Interviewer: The target is a DUF1801 domain-containing protein from Methanobacteriales, possibly just one domain of it: MAERVKLDEYLGDYPRDIQILSRKLRDLILDIEPEFDEVIRWNNLTYGRGKMLMAIVIHKKHLNLEFANGRSLVESGFPLEGTGKNLRHLKILTEPDLESDLLRKIIKKIHRNRFK

The starting antibody Fv is: VH: DVQLQESGPSLVKPSQTLSLTCSVTGDSVSLGYWSWIRKFPGNRLEYMGFVDLDGDTFYNPSLKSRISITRDTSKNQYYLDLNSVTTEDTATYYCANEEGDYWGQGTLVTVSA VL: DIVLTQSPATLSVTPGNSVSLSCRASQSILKALHWYQQKSHESPRLLIKYSTRLESGIPSRFSGSGSGTDFTLSINSVETEDFGMYFCQQLFSKAETFGGGTKLEIK

Computed backbone of the complex, before any changes:
Amino acid sequence: MAERVKLDEYLGDYPRDIQILSRKLRDLILDIEPEFDEVIRWNNLTYGRGKMLMAIVIHKKHLNLEFANGRSLVESGFPLEGTGKNLRHLKILTEPDLESDLLRKIIKKIHRNRFK
Amino acid sequence: DVQLQESGPSLVKPSQTLSLTCSVTGDSVSLGYWSWIRKFPGNRLEYMGFVDLDGDTFYNPSLKSRISITRDTSKNQYYLDLNSVTTEDTATYYCANEEGDYWGQGTLVTVSA
Amino acid sequence: DIVLTQSPATLSVTPGNSVSLSCRASQSILKALHWYQQKSHESPRLLIKYSTRLESGIPSRFSGSGSGTDFTLSINSVETEDFGMYFCQQLFSKAETFGGGTKLEIK
């Protein structure tokens, strides 16, 4: 089992709704990809195998789930946000956003591709 | 297999700009984060900054006004420019990948009149 | 800046003995710490990622531990090729920093 971040230590100063969203999003990622490494890098919860593949980026009132190969995901038909050349994200505002089939499909796509 | 290699001048005069190239093979500069690190005489390492997969940069605050990191994805290269150098910038300069498992050989740059 | 303090500055050891090298952070960095070895005229070589994760191709006599502010690199049964400099690096902040290094030398 890959070593896990102590979320209470990391999240302790954030608002309660952000903490709830962060825990649920993290649980979803690891349910789909239990083999992902989970680390704190650049003060973000970061997931991948060898390279950073996605990160939970906390904002004041929402989360962004950022994808390192986001341009490739958009080219595959996923409706991601972002203006960078490669980085894209999904915005997570509320708990219903976590129930999205889109979110699960993206995470599973990254699993099957590993990189690209 | 990933390989990084630094190139550029070994001698730079004070007040000039130090310019180095990192050539990358076996991986794409358009993916991941690409760093510059330097080692001073006396074995002190300093993280200088990175360019990310969008071409955005982060610079060590101690170098912020003097440093520029850029890339050319068509050549699979990224670059360091350090302006207004002094003898205190004499160091071995390294390029490195995101996780630090691949480093260039290092290139010694001496700043001297 | 997050300051990493490595101790001792120099460690003399007879081959076959075991050693521990210390890295202490000025604030909690959780497990966002790498260990490197650097021999004379060589580039740094990654040994340990994220405090405890042995890099592929690194001998199992190397191990890492710690979380928060106190970190240790252990070398069981030091071999002659292990002599050189050892550095820790924090990746908790984008303003990444290195420790001052520990020189491991033959006694």
């Amino acid at each position: 089992m890959a070593e896990r971040v102590k979320l209470d230590e990391y999240l302790g100063d954030y608002p309660r709704d952000i903490q709830i969203l962060s825990r649920k999003l993290r649980d979803l990622i690891l349910d789909i990809e239990p083999e992902f490494d989970e680390v704190i890098r650049w003060n973000n919860l970061t997931y991948g195998r060898g390279k950073m593949l996605m990160a939970i980026v906390i904002h004041k009132k929402h989360l962004n789930l950022e994808f390192a190969n986001g341009r490739s995901l958009v080219e595959s038909g996923f409706p991601l946000e972002g203006t960078g050349k490669n980085l894209r994200h999904l915005k997570i505002l509320t708990e219903p956003d976590l129930e999205s089939d889109l979110l699960r499909k993206i995470i599973k796509k990254i699993h099957r591709n590993r990189f690209k | 297999d990933v390989q990084l290699q630094e190139s550029g001048p070994s001698l730079v005069k004070p007040s000039q700009t130090l310019s180095l190239t990192c050539s990358v093979t076996g991986d794409s500069v358009s993916l991941g984060y690409w760093s510059w690190i330097r080692k001073f005489p006396g074995n002190r390492l300093e993280y200088m900054g990175f360019v990310d997969l969008d071409g955005d940069t982060f610079y060590n605050p101690s170098l912020k006004s003097r440093i520029s990191i850029t890339r050319d994805t068509s050549k699979n290269q990224y670059y360091l420019d350090l302006n207004s150098v002094t003898t205190e910038d004499t160091a071995t300069y390294y390029c490195a990948n995101e996780e630090g498992d691949y480093w260039g050989q290092g290139t010694l740059v001496t700043v001297s009149a | 800046d997050i300051v990493l303090t490595q101790s001792p500055a120099t460690l003399s050891v007879t081959p076959g003995n075991s050693v521990s090298l210390s890295c202490r952070a000025s604030q909690s960095i959780l497990k966002a710490l790498h260990w490197y070895q650097q021999k004379s005229h060589e580039s740094p070589r990654l040994l340990i990622k994220y405090s405890t994760r042995l890099e592929s191709g690194i001998p199992s006599r190397f191990s890492g531990s710690g979380s928060g502010t106190d970190f240790t690199l252990s070398i069981n049964s030091v071999e002659t090729e292990d002599f050189g400099m050892y550095f820790c690096q924090q990746l908790f902040s984008k303003a990444e920093t290195f420790g001052g290094g520990t020189k491991l030398e033959i006694k």

Where is the site?

Designer: It covers the D37–R41 strand, W42 and N43 just beyond, the N-terminal region, and loops around M52 and N86. Target residues have no prefix; H: and L: mark the antibody's heavy and light chains, each numbered sequentially. All structures and outcomes here are computed, not measured.

Interviewer: How does H:S30->T with H:Y33->F stack up against the start?

Designer: Far behind in predicted binding, with no reliable pose. In CDR-H1, H:S30 grazed N86 and H:Y33 lay against W42. Either the added methyl or the missing hydroxyl could be responsible.

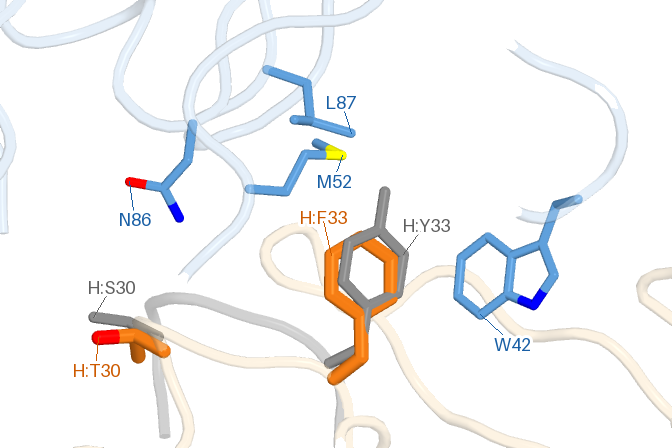
H:S30->T and H:Y33->F near W42 and N86, with old side chains gray, new ones orange and target residues blue. Here and below, any dashes link polar atoms that lie close in one sampled model; the description keeps to bonds found in a majority of the models.

Interviewer: How would you categorise L:E96->D?

Designer: Strongly affinity-reducing in the prediction, with no dependable placement. This CDR-L3 glutamate formed a salt bridge with R41 and a hydrogen bond with W42. Aspartate keeps the charge but probably lacks the reach.

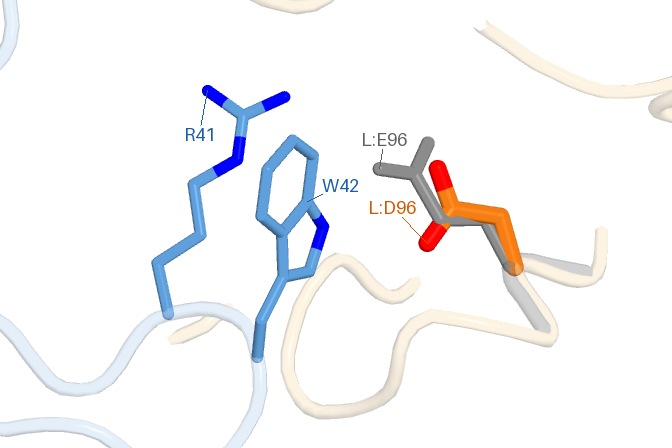
L:E96->D beside R41 and W42, overlaid on the earlier pose.

Interviewer: Suppose H:Y33->K and H:D54->Y were present. A poorer binder?

Designer: Yes, predicted to be much poorer, its pose uncertain. The ring against W42 goes, as does the CDR-H2 aspartate that hydrogen-bonded to the K85–L87 backbone. Either loss might matter.

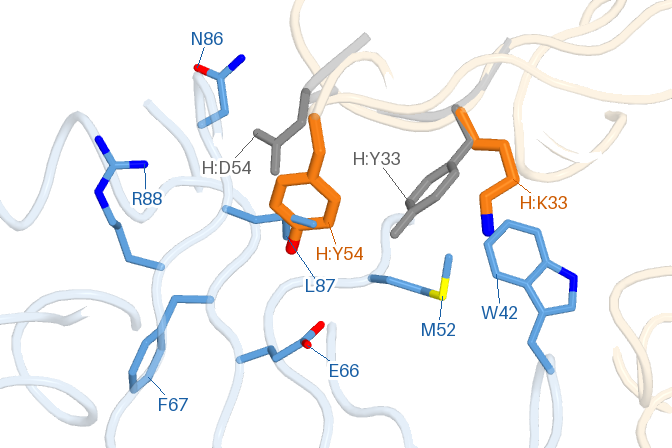
H:Y33->K and H:D54->Y near W42, N86 and L87, overlaid on the earlier pose.

Interviewer: Would L:S93->G leave binding unaffected?

Designer: No, predicted binding drops sharply, and no trustworthy pose emerges. The serine only brushed W42, so contacts explain little; glycine may loosen CDR-L3.

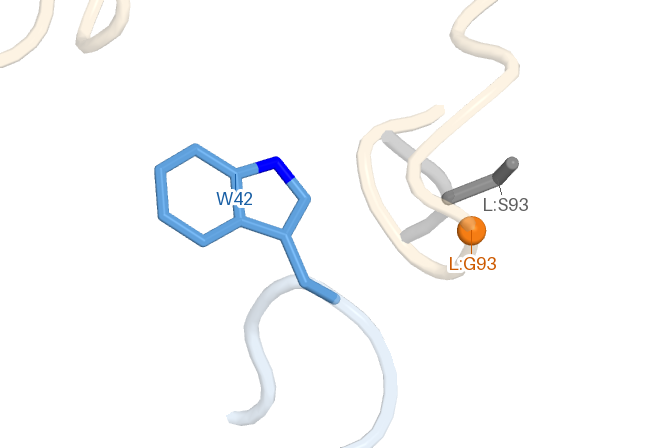
L:S93->G beside W42.

Interviewer: Does L:A32->I hold the target more firmly?

Designer: No, far less firmly in the model, which cannot place it reliably. This CDR-L1 alanine just reached I40, and a branched side chain may not fit.

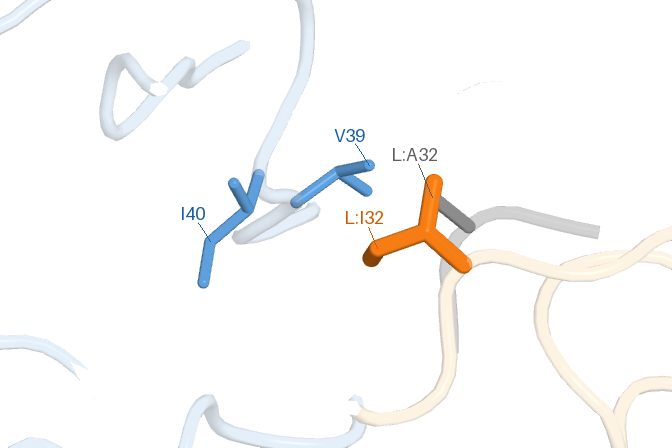
L:A32->I beside V39 and I40.

Interviewer: How does L:F92->K compare?

Designer: Ahead on predicted binding, so it becomes the running best. Lysine keeps the I40 contact and the backbone hydrogen bonds to W42 and N43. Where the ring merely rested against N43, lysine adds a hydrogen bond, plausibly the gain.

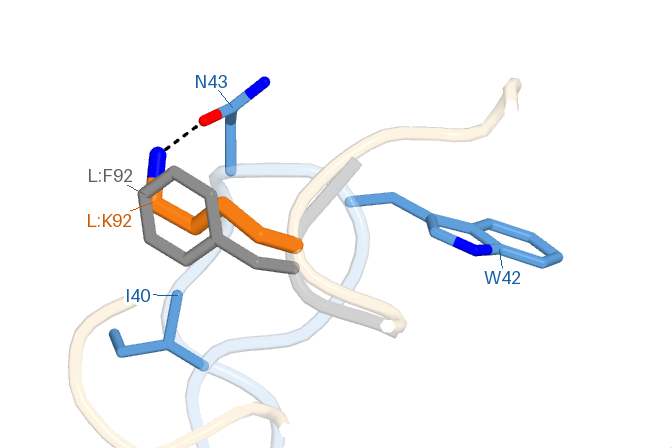
L:F92->K beside I40, W42 and N43.

Interviewer: Which category fits H:Y33->F with L:K94->V?

Designer: Sharply affinity-reducing, as computed, with the pose unresolved. Both original residues touched W42, and the tyrosine also met M52. Phenylalanine here has now appeared in two setbacks, but never alone.

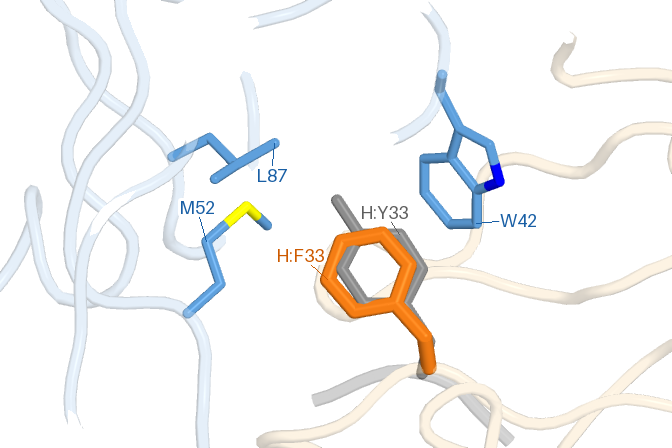
H:Y33->F near W42 and M52.

Interviewer: Would H:S30->N with H:L31->G make a poorer binder?

Designer: No, a better one by prediction, and both carry forward. H:N30 keeps the backbone hydrogen bond to N86 and adds another through its amide. Position 31 has no consistent contact either way, though glycine could affect the loop's shape.

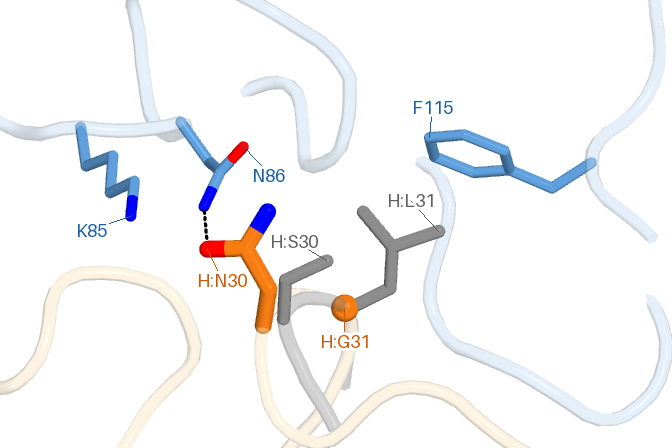
H:S30->N and H:L31->G near K85 and N86.

Interviewer: Is binding unchanged by L:K31->N with L:L91->F?

Designer: No, modelled binding rises, making this the running best. L:N31 trades a salt bridge with E3 for hydrogen bonds to the E38 and I40 backbone, and touches V39. L:F91 keeps its backbone bond to W42 and lies against V39 and R41. Both may improve the fit along the strand.

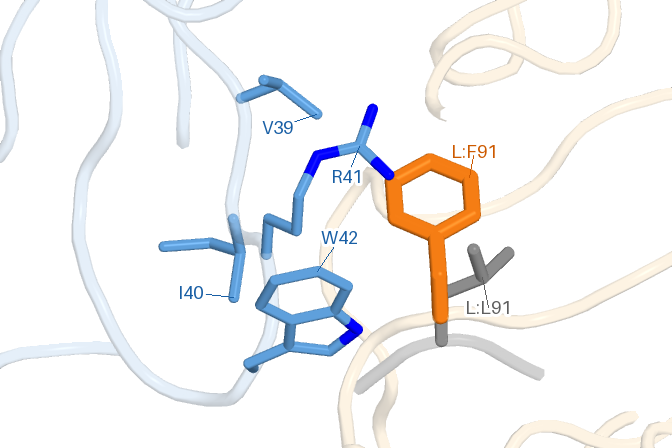
L:L91->F beside V39, R41 and W42.

Interviewer: Do H:D27->I and H:Y33->L give a firmer hold?

Designer: No, the predicted hold is about the same, so neither is kept. The salt bridge from H:D27 to K51 disappears, and H:L33 touches W42 but not M52. Apparently neither that bridge nor the tyrosine is indispensable.

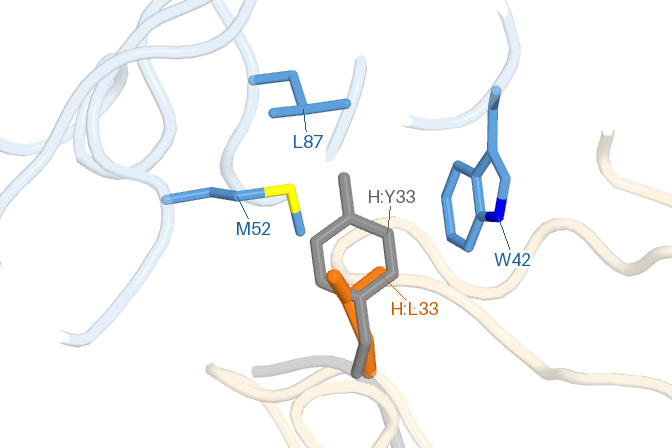
H:Y33->L near W42 and M52.

Interviewer: Where does L:N31->Q stand against the running best?

Designer: Far behind, the prediction says. Glutamine hydrogen-bonds to E3, giving up the strand backbone and V39. An extra methylene seems to put the same amide out of position.

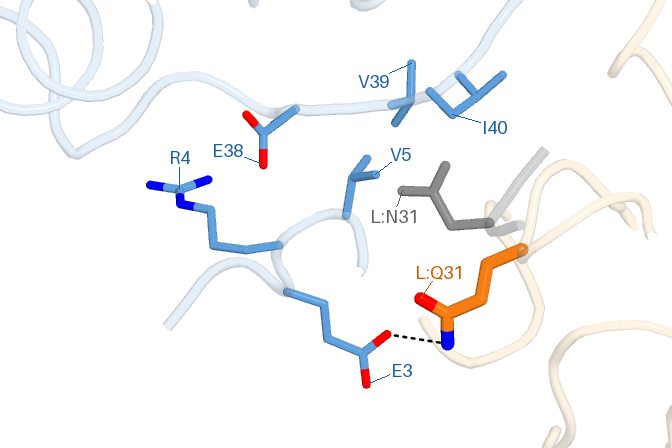
L:N31->Q near E3, E38, V39 and I40.

Interviewer: How would you class H:E98->L with L:F91->Q?

Designer: As heavily affinity-reducing in the model. In CDR-H3, leucine cannot make the glutamate's hydrogen bond to the M52 backbone. L:Q91 retains R41 and W42 but loses V39. Their effects cannot be separated.

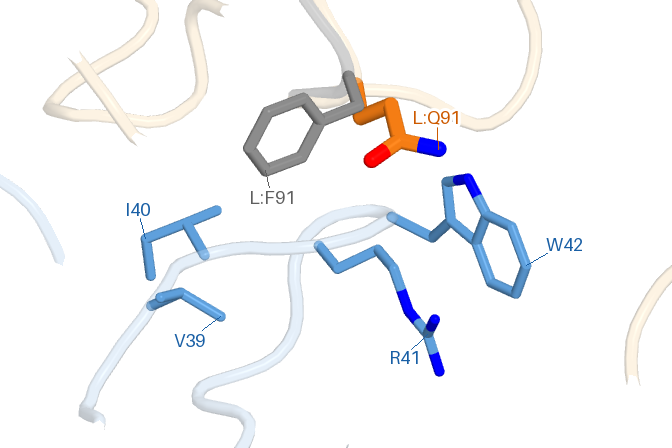
L:F91->Q beside V39, R41 and W42.

Interviewer: Suppose L:F91->L and L:K92->F were present. Would binding suffer?

Designer: Yes, greatly, according to the prediction. Restoring these starting residues removes the V39 contact and the side-chain bond to N43. L:N31 also loses its strand contacts, suggesting that it depends on CDR-L3 to position it.

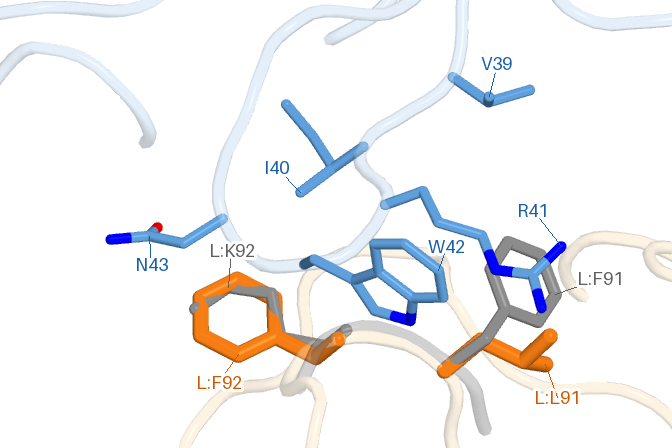
L:F91->L and L:K92->F along V39 to N43.

Interviewer: Would H:T57->S with L:R53->L leave binding as it is?

Designer: No, it is predicted to rise, and this becomes the running best. In CDR-L2, arginine paired with D37 but sat near the like-charged R49; leucine instead nestles against M1 and A2. Less repulsion and new nonpolar contact may help. H:S57, like the threonine, makes no lasting contact, but could contribute indirectly.

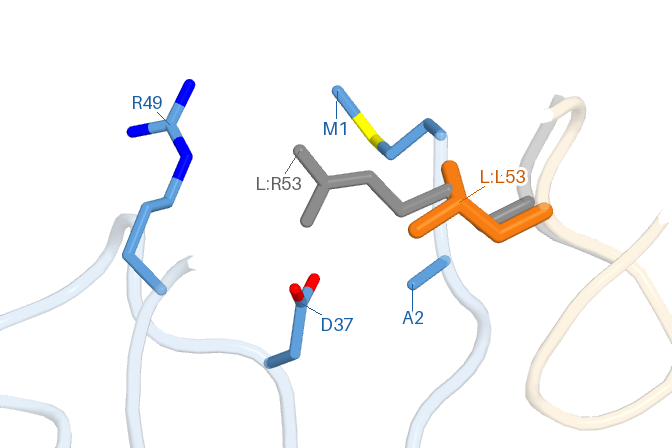
L:R53->L near M1, A2, D37 and R49.

Interviewer: Is the target held more firmly with L:Y50->H and L:S93->R?

Designer: No, about as firmly in the model, so the running best stays. Histidine covers D37 and V39 as tyrosine did, and arginine, like serine, only skims W42 and N43.

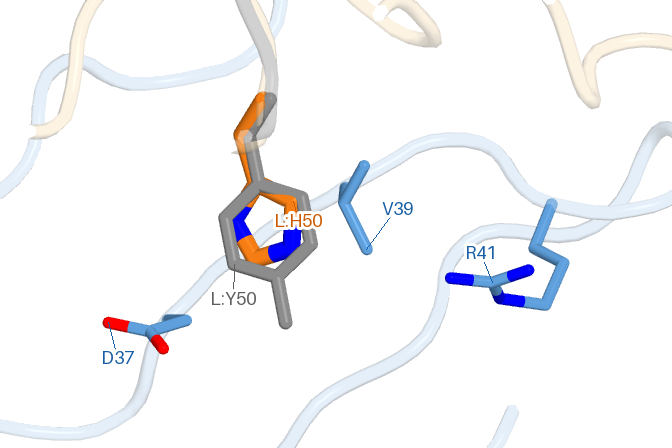
L:Y50->H beside D37 and V39.

Interviewer: How does L:L30->F with L:N31->K measure up?

Designer: Behind in predicted binding. Phenylalanine meets E9, Y10 and I40, just as leucine did. Lysine regains the E3 salt bridge but abandons the strand, the likelier cost, though this variant doesn't isolate it.

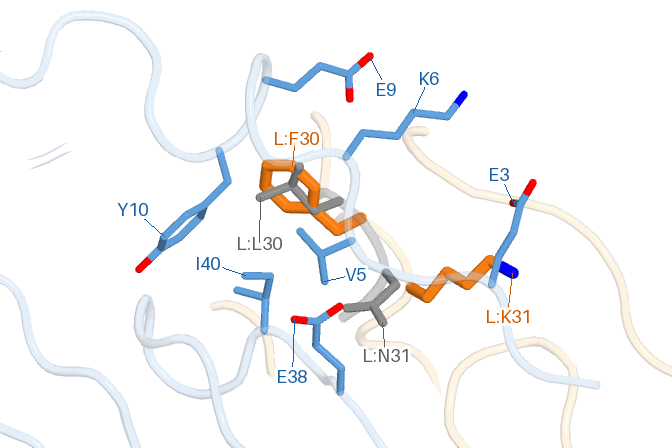
L:L30->F and L:N31->K near E3, E9, Y10 and I40.

Interviewer: What category suits H:D54->M with L:K92->H?

Designer: Strongly affinity-reducing, by prediction, and the pose shifts. Methionine loses the hydrogen bonds to the K85–L87 backbone and touches N69, N86 and F115. Histidine loses I40 and the backbone bond to W42. Anchors in both chains seem disturbed.

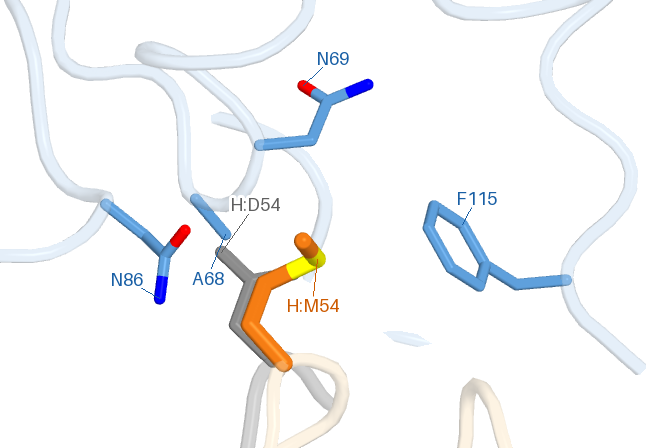
H:D54->M near N69, N86 and F115, with the old binder overlaid on the new pose.

Interviewer: Would L:N31->E make a poorer binder?

Designer: Yes, a poorer one in the model. Glutamate keeps the bond to the I40 backbone but loses E38 and V39. It is longer than asparagine, and its side chain cannot donate a hydrogen bond, which may explain the drop.

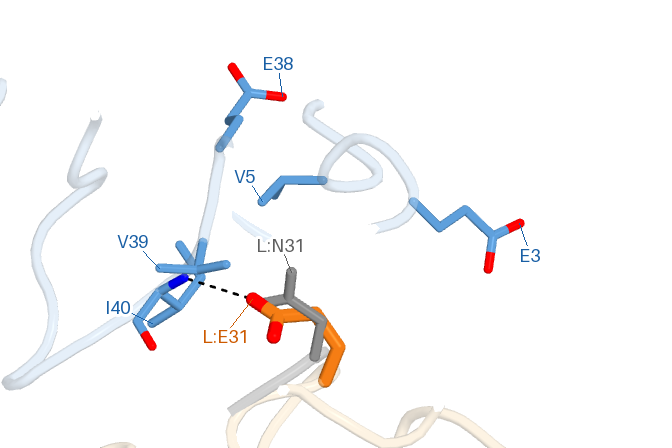
L:N31->E near E38, V39 and I40.

Interviewer: Which design is best overall?

Designer: The one carrying H:S30->N, H:L31->G, H:T57->S, L:K31->N, L:R53->L, L:L91->F and L:F92->K. It is predicted to bind far better than the start, with a confidently modelled interface: VH: DVQLQESGPSLVKPSQTLSLTCSVTGDSVNGGYWSWIRKFPGNRLEYMGFVDLDGDSFYNPSLKSRISITRDTSKNQYYLDLNSVTTEDTATYYCANEEGDYWGQGTLVTVSA VL: DIVLTQSPATLSVTPGNSVSLSCRASQSILNALHWYQQKSHESPRLLIKYSTLLESGIPSRFSGSGSGTDFTLSINSVETEDFGMYFCQQFKSKAETFGGGTKLEIK

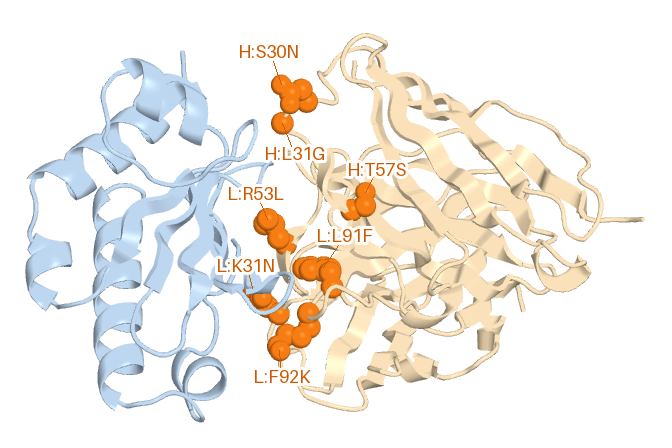
The final complex, with the target pale blue, the binder pale orange and side chains changed from the start as orange spheres.

Interviewer: What does this target want from a binder?

Designer: The predictions favor a close fit along E38 to N43: a short amide at L:31 for the strand backbone, a small residue at L:32, an aromatic ring at L:91 against V39 and R41, and lysine at L:92 for N43. Glutamates at H:98 and H:99 pair with R41, while L:E96 reaches W42, which H:Y33, H:F50 and L:K94 surround. At the N86 loop they favor the hydrogen-bonding side chains of H:D54 and H:N30, and near M1, leucine at L:53, though these were only changed in pairs.

They argue against lengthening L:N31, shortening L:E96, enlarging L:A32 or putting glycine at L:93. Even a substitution that keeps the same functional group can be costly here when it changes the reach.